Reading a nanobody interface on a fungal ester cyclase

The starting design is a 119-residue nanobody that sets all three CDR loops against an ester cyclase from leotiomyceta, or possibly one domain of it. All structures and binding judgments here come from computation, not experiment.

Target sequence: MRDRMARFIEFINTGDETIGKEVVSESAIFHVPFGSEPLKGLGGYMQILGMMRSAYPDIQWSLEETVVEKDTIVARFNISGTHQGEFFGFPASGRQVRSRAMNIYRFADGKIVEERGLPDIFGMMVQIGAIPVPGPQ

Starting nanobody: QVQLVESGGGVVQPGRSLRLSCAASGFTASIYLEGWYRQAPGKQRELVAYIFSLMGIIRYADSVKGRFTISRDNSKNTMYLQMNSLKPEDTAVYYCARLEYSKNAYRYWGQGTQVTVSS

A model of the two together, with the target as the first chain:
């Protein structure tokens, strides 16, 4: 499963659909953390990539650690990019962003069939200046 | 073959109301921004209001806050702009637009509908 995760990271960092088809099930379910309906299959996940790259054209994910149990991987990512497009309604700030995510992936037949992600959107919003830094003002 | 069709524009007196509609068809993405832009003669196209499909986030330009209301009827796949207390400076061609995400982000535009506010 570690080599499957490495291939998935290559997919999300390149947007290469050929790689995506190797590692993402056609029936895969991707849960979005904010109450939206789950996204389905490779085409569904490509919407997440499209949204992130429209705001951060140079975005890169780096796999920092994993916990593996049977058919499940918990993966922690670092995320880096430059805020050069609209993100959640906030215009480009030009600022560098370093964020993270912790995602749970379930596998079947060597492919991802389900993802539950928890990206640090708050941290990203603080870094781009959309939300003030918490604490005494 | 995706399509956005605006309707509801017209000529009205200051202080009156209009409701614009934008019927969408052919779109399949679940992550999108839908909104209204306007372009007055000799000016750049500007954002009026939008709805982001994630979390249902709604935003307005400062110039229309409290007077305009954006909404969506998902069963009809139609977006609305209720424009109250119209002013001469609201005179413009109003465009509905949809930004869809897939491999790339792409913004689609309707044909525009004229709104004229004059005494």
């Amino acid at each position: 499963m570690r080599d499957r995760m490495a291939r998935f990271i290559e997919f999300i960092n390149t947007g290469d659909e050929t790689i995506g088809k190797e590692v993402v099930s056609e029936s895969a379910i991707f849960h979005v953390p904010f109450g939206s309906e789950p996204l389905k299959g490779l085409g569904g996940y490509m919407q997440i990539l499209g949204m992130m790259r429209s705001a951060y054209p140079d975005i890169q994910w780096s796999l920092e650690e994993t916990v593996v149990e049977k058919d499940t991987i918990v993966a922690r990512f670092n995320i880096s990019g430059t805020h050069q497009g609209e993100f959640f309604g906030f215009p480009a700030s030009g600022r560098q962003v370093r964020s993270r995510a912790m995602n749970i992936y379930r596998f079947a037949d060597g492919k991802i069939v389900e993802e539950r992600g928890l990206p640090d959107i708050f941290g990203m919003m603080v870094q781009i200046g959309a939300i003030p830094v918490p604490g005494p003002q | 073959q995706v399509q956005l069709v605006e309707s509801g524009g017209g000529v009205v007196q200051p202080g009156r109301s209009l409701r614009l509609s934008c019927a969408a068809s052919g779109f399949t993405a679940s992550i999108y921004l839908e909104g209204w832009y306007r372009q007055a003669p000799g000016k750049q196209r500007e954002l009026v209001a939008y709805i982001f499909s994630l979390m249902g986030i709604i935003r307005y330009a400062d110039s229309v806050k409290g007077r305009f209301t954006i909404s969506r009827d998902n069963s009809k796949n139609t977006m609305y702009l209720q424009m109250n207390s119209l002013k001469p400076e609201d005179t413009a061609v109003y465009y509905c637009a949809r930004l869809e995400y897939s491999k790339n982000a792409y913004r689609y535009w309707g044909q525009g509908t004229q709104v004229t506010v004059s005494s």

Numbering runs sequentially along each chain, without an antibody scheme. In CDR1, Ile31 nestles among target Leu39, Gln47, Ile48 and Met51, while the backbones of Ser30 and Ile31 hydrogen-bond to Gln47. In CDR2, Phe52, Leu54, Met55 and Ile57 cover a hydrophobic surface formed by target Val32, Phe34, Met51 and Phe88. In CDR3, Tyr101 lies along the target helix from Gln47 to Ser54, and Lys103 forms a salt bridge with target Glu17. Each design is made from, and compared with, the best so far, called the incumbent.

1. S30R/M55I/K103G/Y106E ranks far lower than the starting design, and no reliable binding mode emerges. Glycine cannot keep Lys103's contacts with target Glu17 and Met46, and the side chain against target Phe34 changes shape. Position 30 also gains bulk and charge near target Gln47, so the blame cannot be assigned to one change.

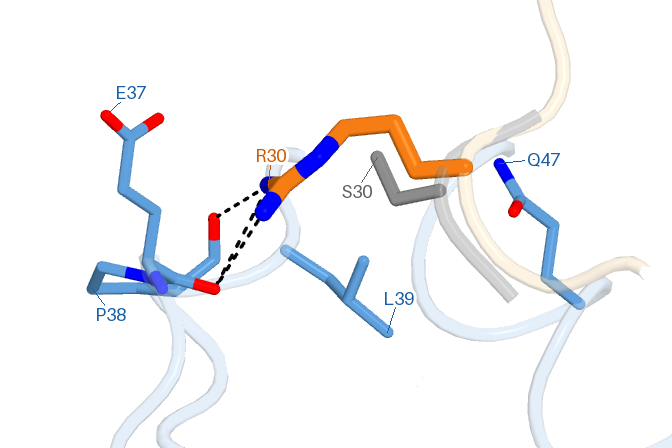
S30R is shown with the old side chain gray, the new one orange, and target Glu37, Pro38, Leu39 and Gln47 blue. These views use one predicted model apiece and draw its polar contacts as dashes; the discussion ignores those that don't recur across predictions.

2. M55G is expected to reduce affinity sharply. Met55 in CDR2 rests against target Phe34, and with glycine the nanobody can no longer be placed with confidence. Glycine removes a hydrophobic contact and loosens the backbone, either of which could matter in this sequence.

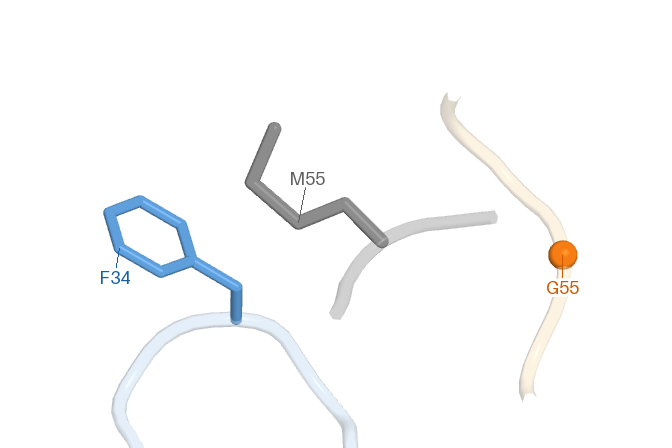
M55G is overlaid on the earlier design's pose beside target Phe34.

3. S102N ranks about level with the incumbent and is not kept. Ser102 in CDR3 makes a backbone-to-backbone hydrogen bond with target Gly50, whereas asparagine only grazes Met46, Gln47 and Gly50. Binder Ile31 also loses its packing against target Met51. Contacts can evidently shift without moving the ranking.

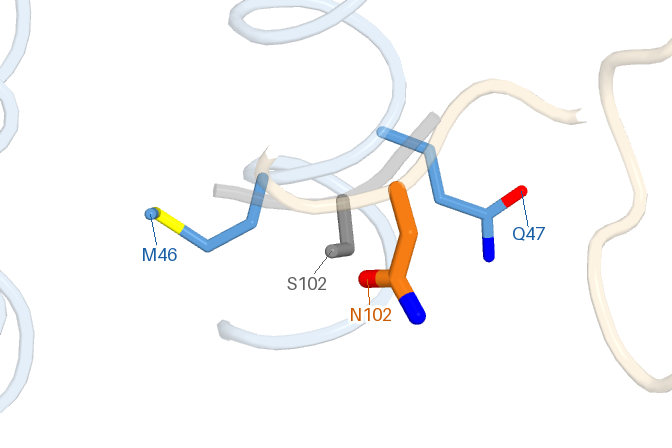
S102N appears with target Met46 and Gln47.

4. A29K/M55G ranks much lower. Ala29 in CDR1 only brushes target Gln47, while Met55 supplies the contact with target Phe34, and the new design has no dependable placement. Since M55G alone produces a large drop, this says little about lysine at 29.

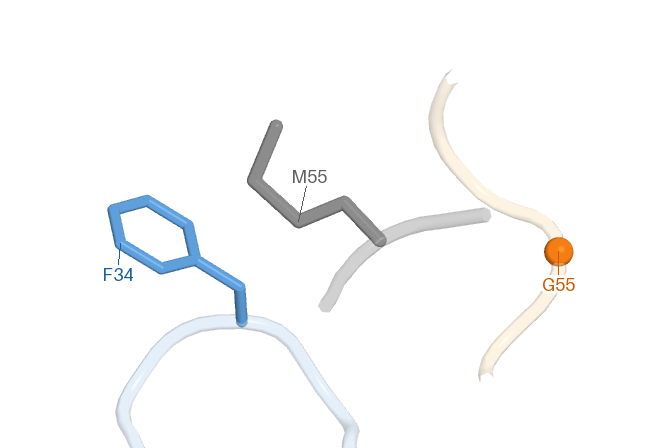
M55G is shown near target Phe34, with this variant laid onto the earlier pose.

5. With A29W/R59I, predicted affinity falls steeply and the bound arrangement becomes uncertain. Tryptophan may be too bulky beside target Gln47, or the shorter isoleucine may fail to replace Arg59 of CDR2 along target Gly89 and Phe90. Arginine's long side chain can provide packing as well as charge.

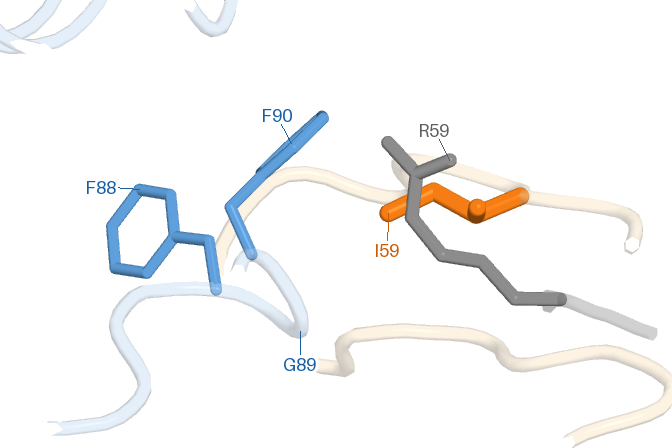
R59I is drawn with target Phe88, Gly89 and Phe90.

6. S30N/M55G/L99K/A105P ranks higher and becomes the incumbent. Asn30 keeps the backbone hydrogen bond to target Gln47 and adds packing against Leu39. Gly55 trades contact with target Phe34 for a backbone hydrogen bond to Ser36, while neighbouring Leu54 leaves target Met51. In CDR3, Lys99 hydrogen-bonds to target Ser54, where leucine had no steady partner, and Pro105 loses alanine's faint touch on that serine. The accompanying changes apparently make Gly55 acceptable, although none can be credited individually.

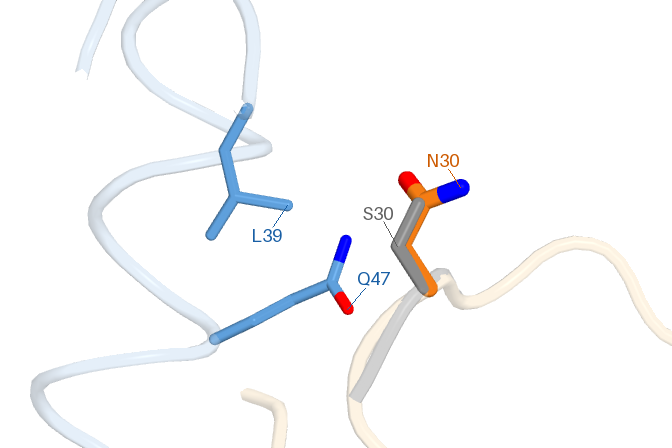
S30N is shown beside target Leu39 and Gln47.

7. I31L/Y101T ranks far below the new incumbent and yields no trustworthy complex. Both changes affect well-packed residues: Ile31 sits among target Leu39, Gln47, Ile48 and Met51, and Tyr101 covers target Gly50, Met51 and Ser54. Leucine branches differently from isoleucine and threonine is much smaller than tyrosine, so either could spoil the fit.

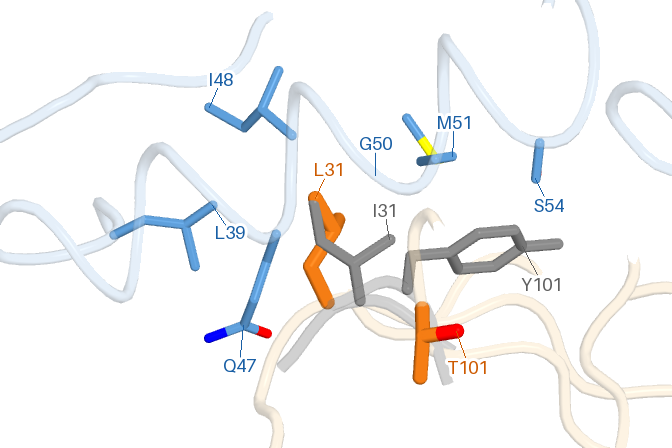
I31L/Y101T appears with target Leu39, Gln47, Ile48, Gly50, Met51 and Ser54.

8. E100D leaves expected affinity essentially unchanged, and the incumbent stays. Neither acid at this CDR3 position makes a lasting target contact, which probably explains why shortening it matters little. Binder Leu54 and Pro105 gain packing against target Met51 and Ser54, respectively, without a clear benefit.

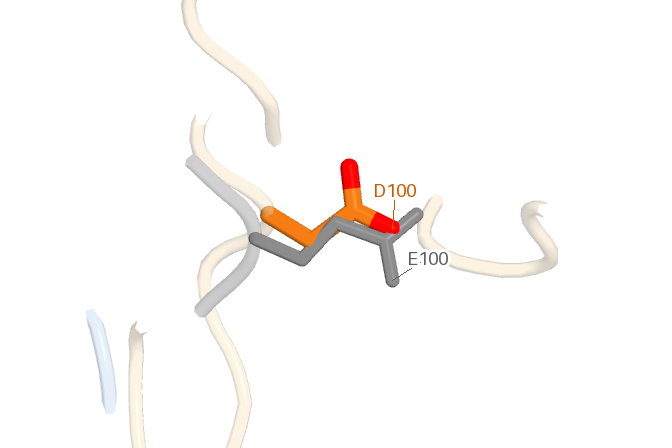
E100D is shown with no target residue near enough to draw.

9. L33D/S53L/S102L/R107S is expected to reduce affinity greatly. In the incumbent, Arg107 of CDR3 forms a salt bridge with target Glu86, which Leu33 of CDR1 also skims. Ser53 and Ser102 lightly touch target Ser36 and Met46, respectively. Removing a positive charge and adding a negative one near Glu86 is plausibly harmful, but there is no reliable new pose to confirm it.

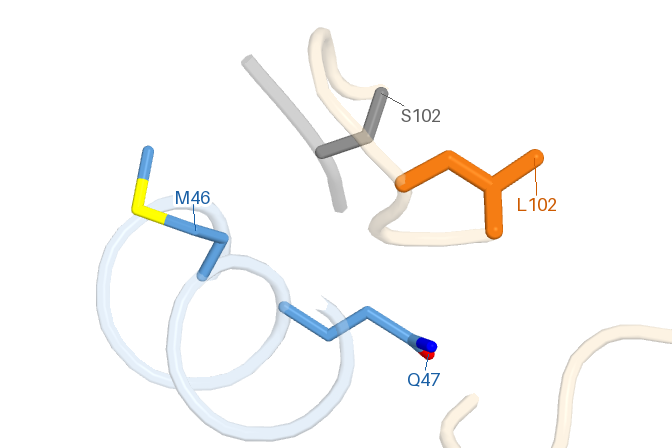
S102L is drawn beside target Met46 and Gln47.

10. Y101L, a lone change, ranks far lower and leaves the binding mode unresolved. Target Gly50 has no side chain, so the helix offers a shallow surface there, beside Met51 and Ser54, that suits a flat ring. The result suggests that hydrophobicity alone cannot replace Tyr101.

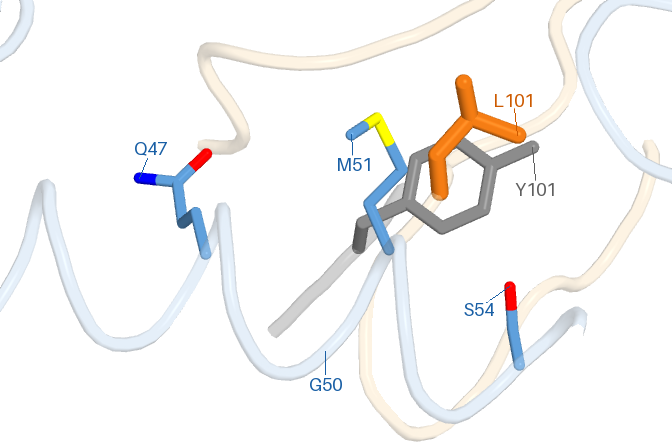
Y101L appears with target Gln47, Gly50, Met51 and Ser54.

11. G55S/Y101K/S102R/R107G drops far down the ranking, with no convincing placement. It removes the ring over target Gly50 and the salt bridge to Glu86, puts a long, charged side chain near Met46, and alters the binder glycine that bonds to target Ser36. Given design 10, losing Tyr101 may be enough.

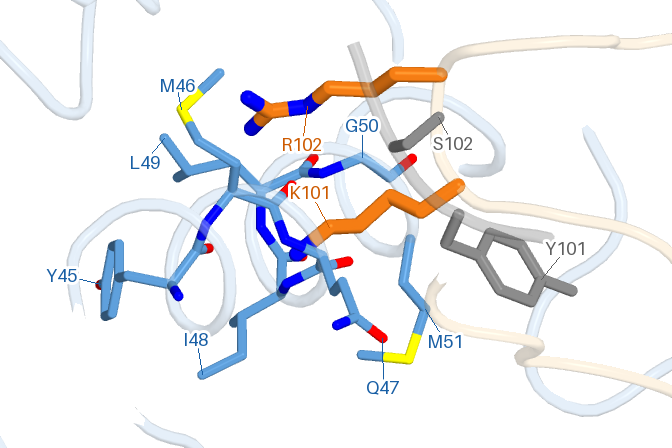
Y101K/S102R is laid onto the earlier pose beside target residues Tyr45 through Met51.

12. A29K is expected to enhance affinity and is carried forward. Where alanine scarcely reaches target Gln47, lysine packs against it. Glutamine is uncharged, so the benefit probably comes from the longer side chain's added contact. In design 4, M55G in the starting background may have masked this effect.

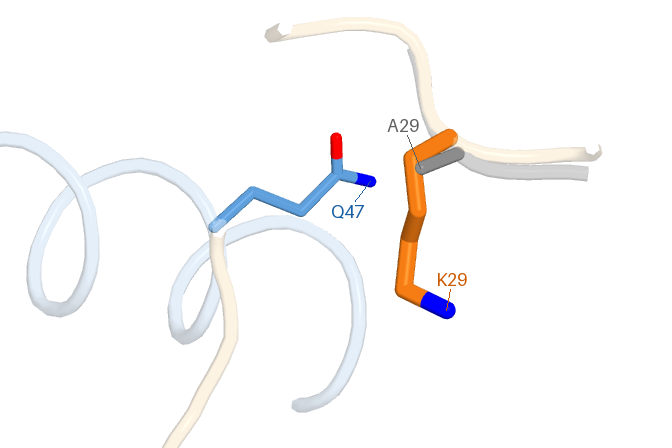
A29K is shown next to target Gln47.

13. P105S ranks higher, giving a new incumbent. Pro105, which by now rests against target Ser54, gives way to a serine that only brushes Gly50 and Ser54. The contacts do not explain the gain.

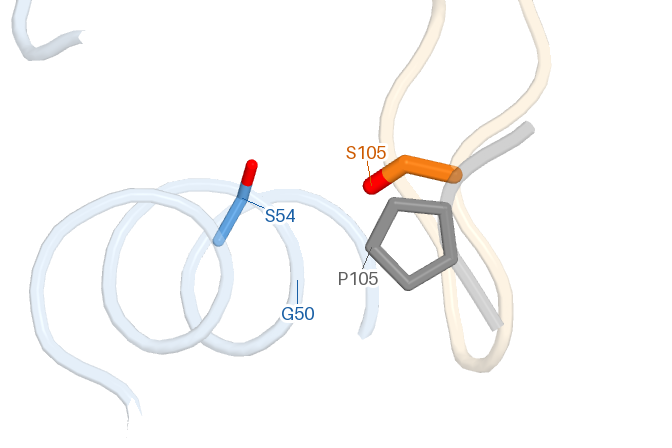
P105S is drawn with target Gly50 and Ser54.

14. A large loss of affinity is predicted for F52Y/R59Q/Y101A/S105R, which cannot be positioned reliably. Alanine removes Tyr101's helix packing and the hydrogen bond it now makes to target Glu86. The other changes add a hydroxyl near target Met51 and Phe88, shorten the side chain on Phe90, and add bulk near Ser54. Tyr101 is a likely cause, though not an isolated one.

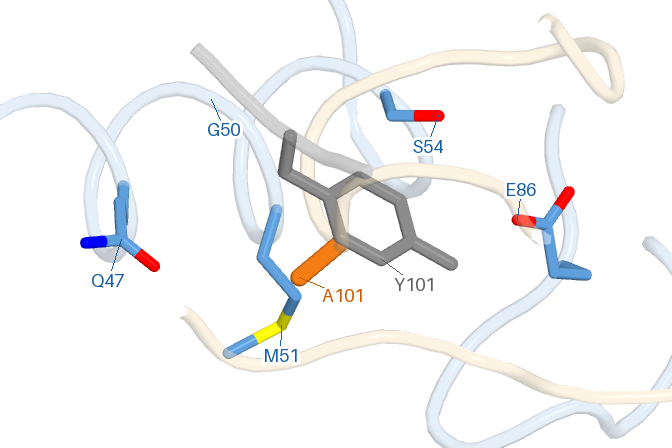
Y101A is overlaid on the earlier pose with target Gln47, Gly50, Met51, Ser54 and Glu86.

15. Y101F/S105A ranks much lower, and its bound position is uncertain. Each change deletes only a hydroxyl. Phenylalanine keeps the ring but cannot hydrogen-bond to target Glu86, while Ser105 has just a light touch on target Gly50 and Ser54. This points toward the tyrosine hydroxyl, although design 13 shows that position 105 can matter too.

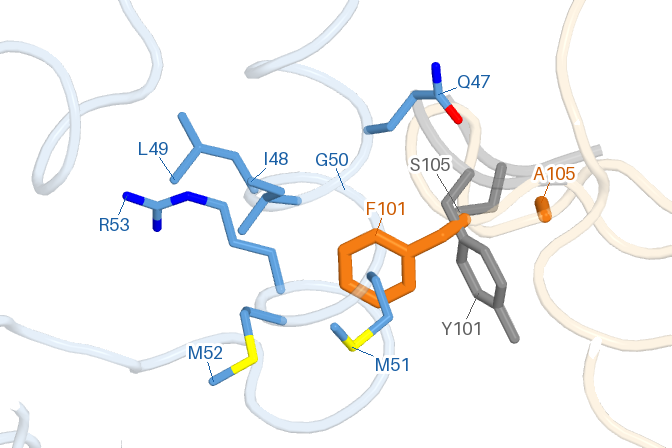
Y101F/S105A is laid onto the earlier pose along target residues Gln47 through Arg53.

16. G55Q/R59Y/Y101P/S105N is expected to reduce affinity severely, and no credible complex results. Proline removes Tyr101's contacts with the target helix and Glu86 and constrains the CDR3 backbone. The new side chains near target Phe34, Phe90 and Ser54 may contribute as well.

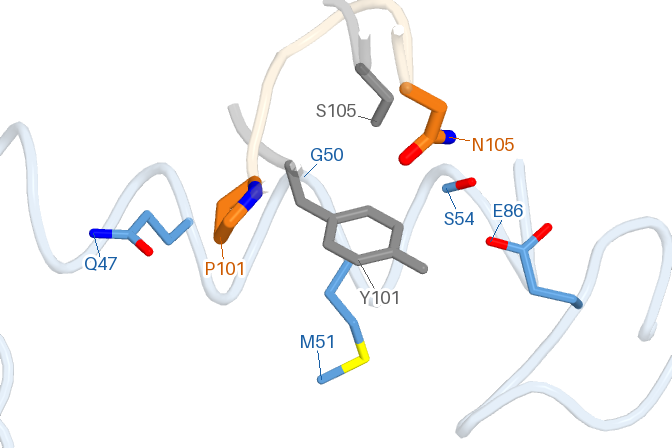
Y101P/S105N is overlaid on the earlier pose with target Gln47, Gly50, Met51, Ser54 and Glu86.

17. L54I/S105P ranks lower. In CDR2, Leu54 lies against target Val32 and Phe88, whereas isoleucine shifts to Pro33, Phe34 and Met51. Pro105 presses on target Gly50 and Ser54. Elsewhere, binder Tyr50 gains a hydrogen bond to the target's Phe88 backbone, and binder Leu33 loses its packing against Glu86. Because S105P undoes the gain of design 13, the drop cannot be pinned on isoleucine.

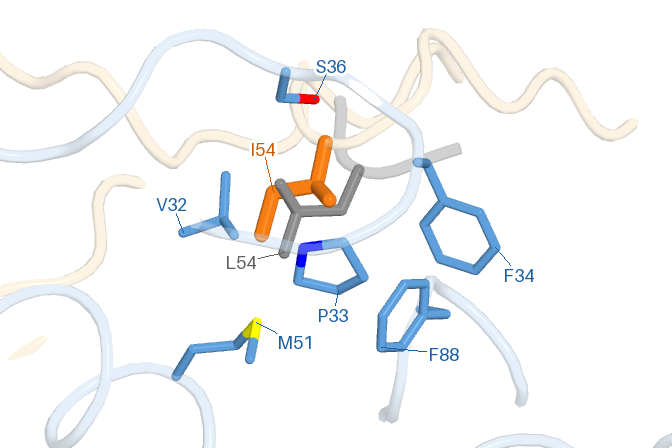
L54I appears among target Val32, Pro33, Phe34, Ser36, Met51 and Phe88.

18. K103P/S105P ranks higher and replaces the incumbent. Lys103 by now only grazes target Glu17 and Met46, and Pro103 has no steady contact. Pro105 settles against target Ser54, while binder Tyr101 and Ser102 gain packing against target Glu86 and Gln47, respectively. This sequence differs from the lower-ranked design 12 only by K103P, so that change appears responsible, perhaps by holding CDR3 in a favorable shape.

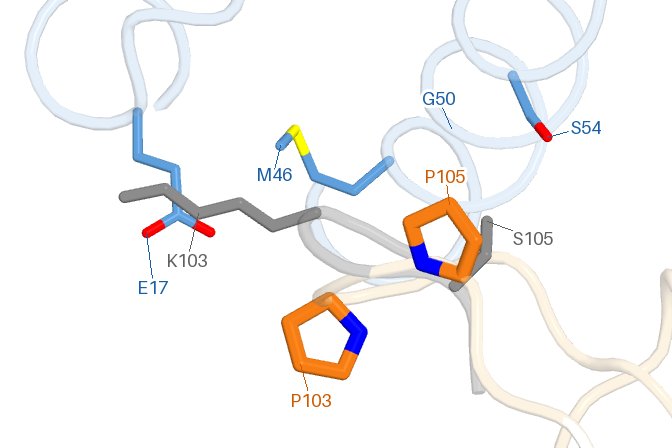
K103P/S105P is shown with target Glu17, Met46, Gly50 and Ser54.

Design 18 is the best overall. It carries A29K/S30N/M55G/L99K/K103P/A105P, ranks far higher than the start, and has a confidently predicted interface.

Final nanobody: QVQLVESGGGVVQPGRSLRLSCAASGFTKNIYLEGWYRQAPGKQRELVAYIFSLGGIIRYADSVKGRFTISRDNSKNTMYLQMNSLKPEDTAVYYCARKEYSPNPYRYWGQGTQVTVSS

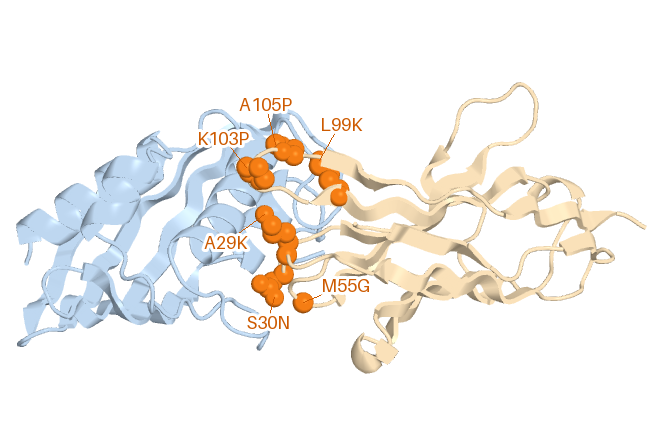
The whole final complex shows the target in pale blue and the binder in pale orange, with side chains that differ from the start as orange spheres.

The predictions favor a binder that covers the target's helix from Gln47 to Ser54 and its loop from Glu86 to Phe90. The clearest preference is for tyrosine at binder position 101, with its ring on the helix and a hydrogen bond to Glu86. Every design replacing it ranks far lower, although only leucine is tested alone. Hydrophobic Ile31, Phe52, Leu54 and Ile57 cover the target surface around Leu39, Met51 and Phe88, and Leu33, Tyr50 and Arg59 line the target loop. The case for these residues rests on modelled contacts, since none is changed in isolation.

Around that core, the predictions favor a long side chain such as lysine at 29, against target Gln47. Asn30 against target Leu39 and Lys99, which ends in a salt bridge with target Glu86, are supported as part of a group. Proline at 103 is favored alongside Pro105, and the starting salt bridge to target Glu17 appears dispensable there. The predictions argue against replacing Tyr101, against cutting Met55 to glycine without accompanying changes and, more tentatively, against making the binder more negative near target Glu86.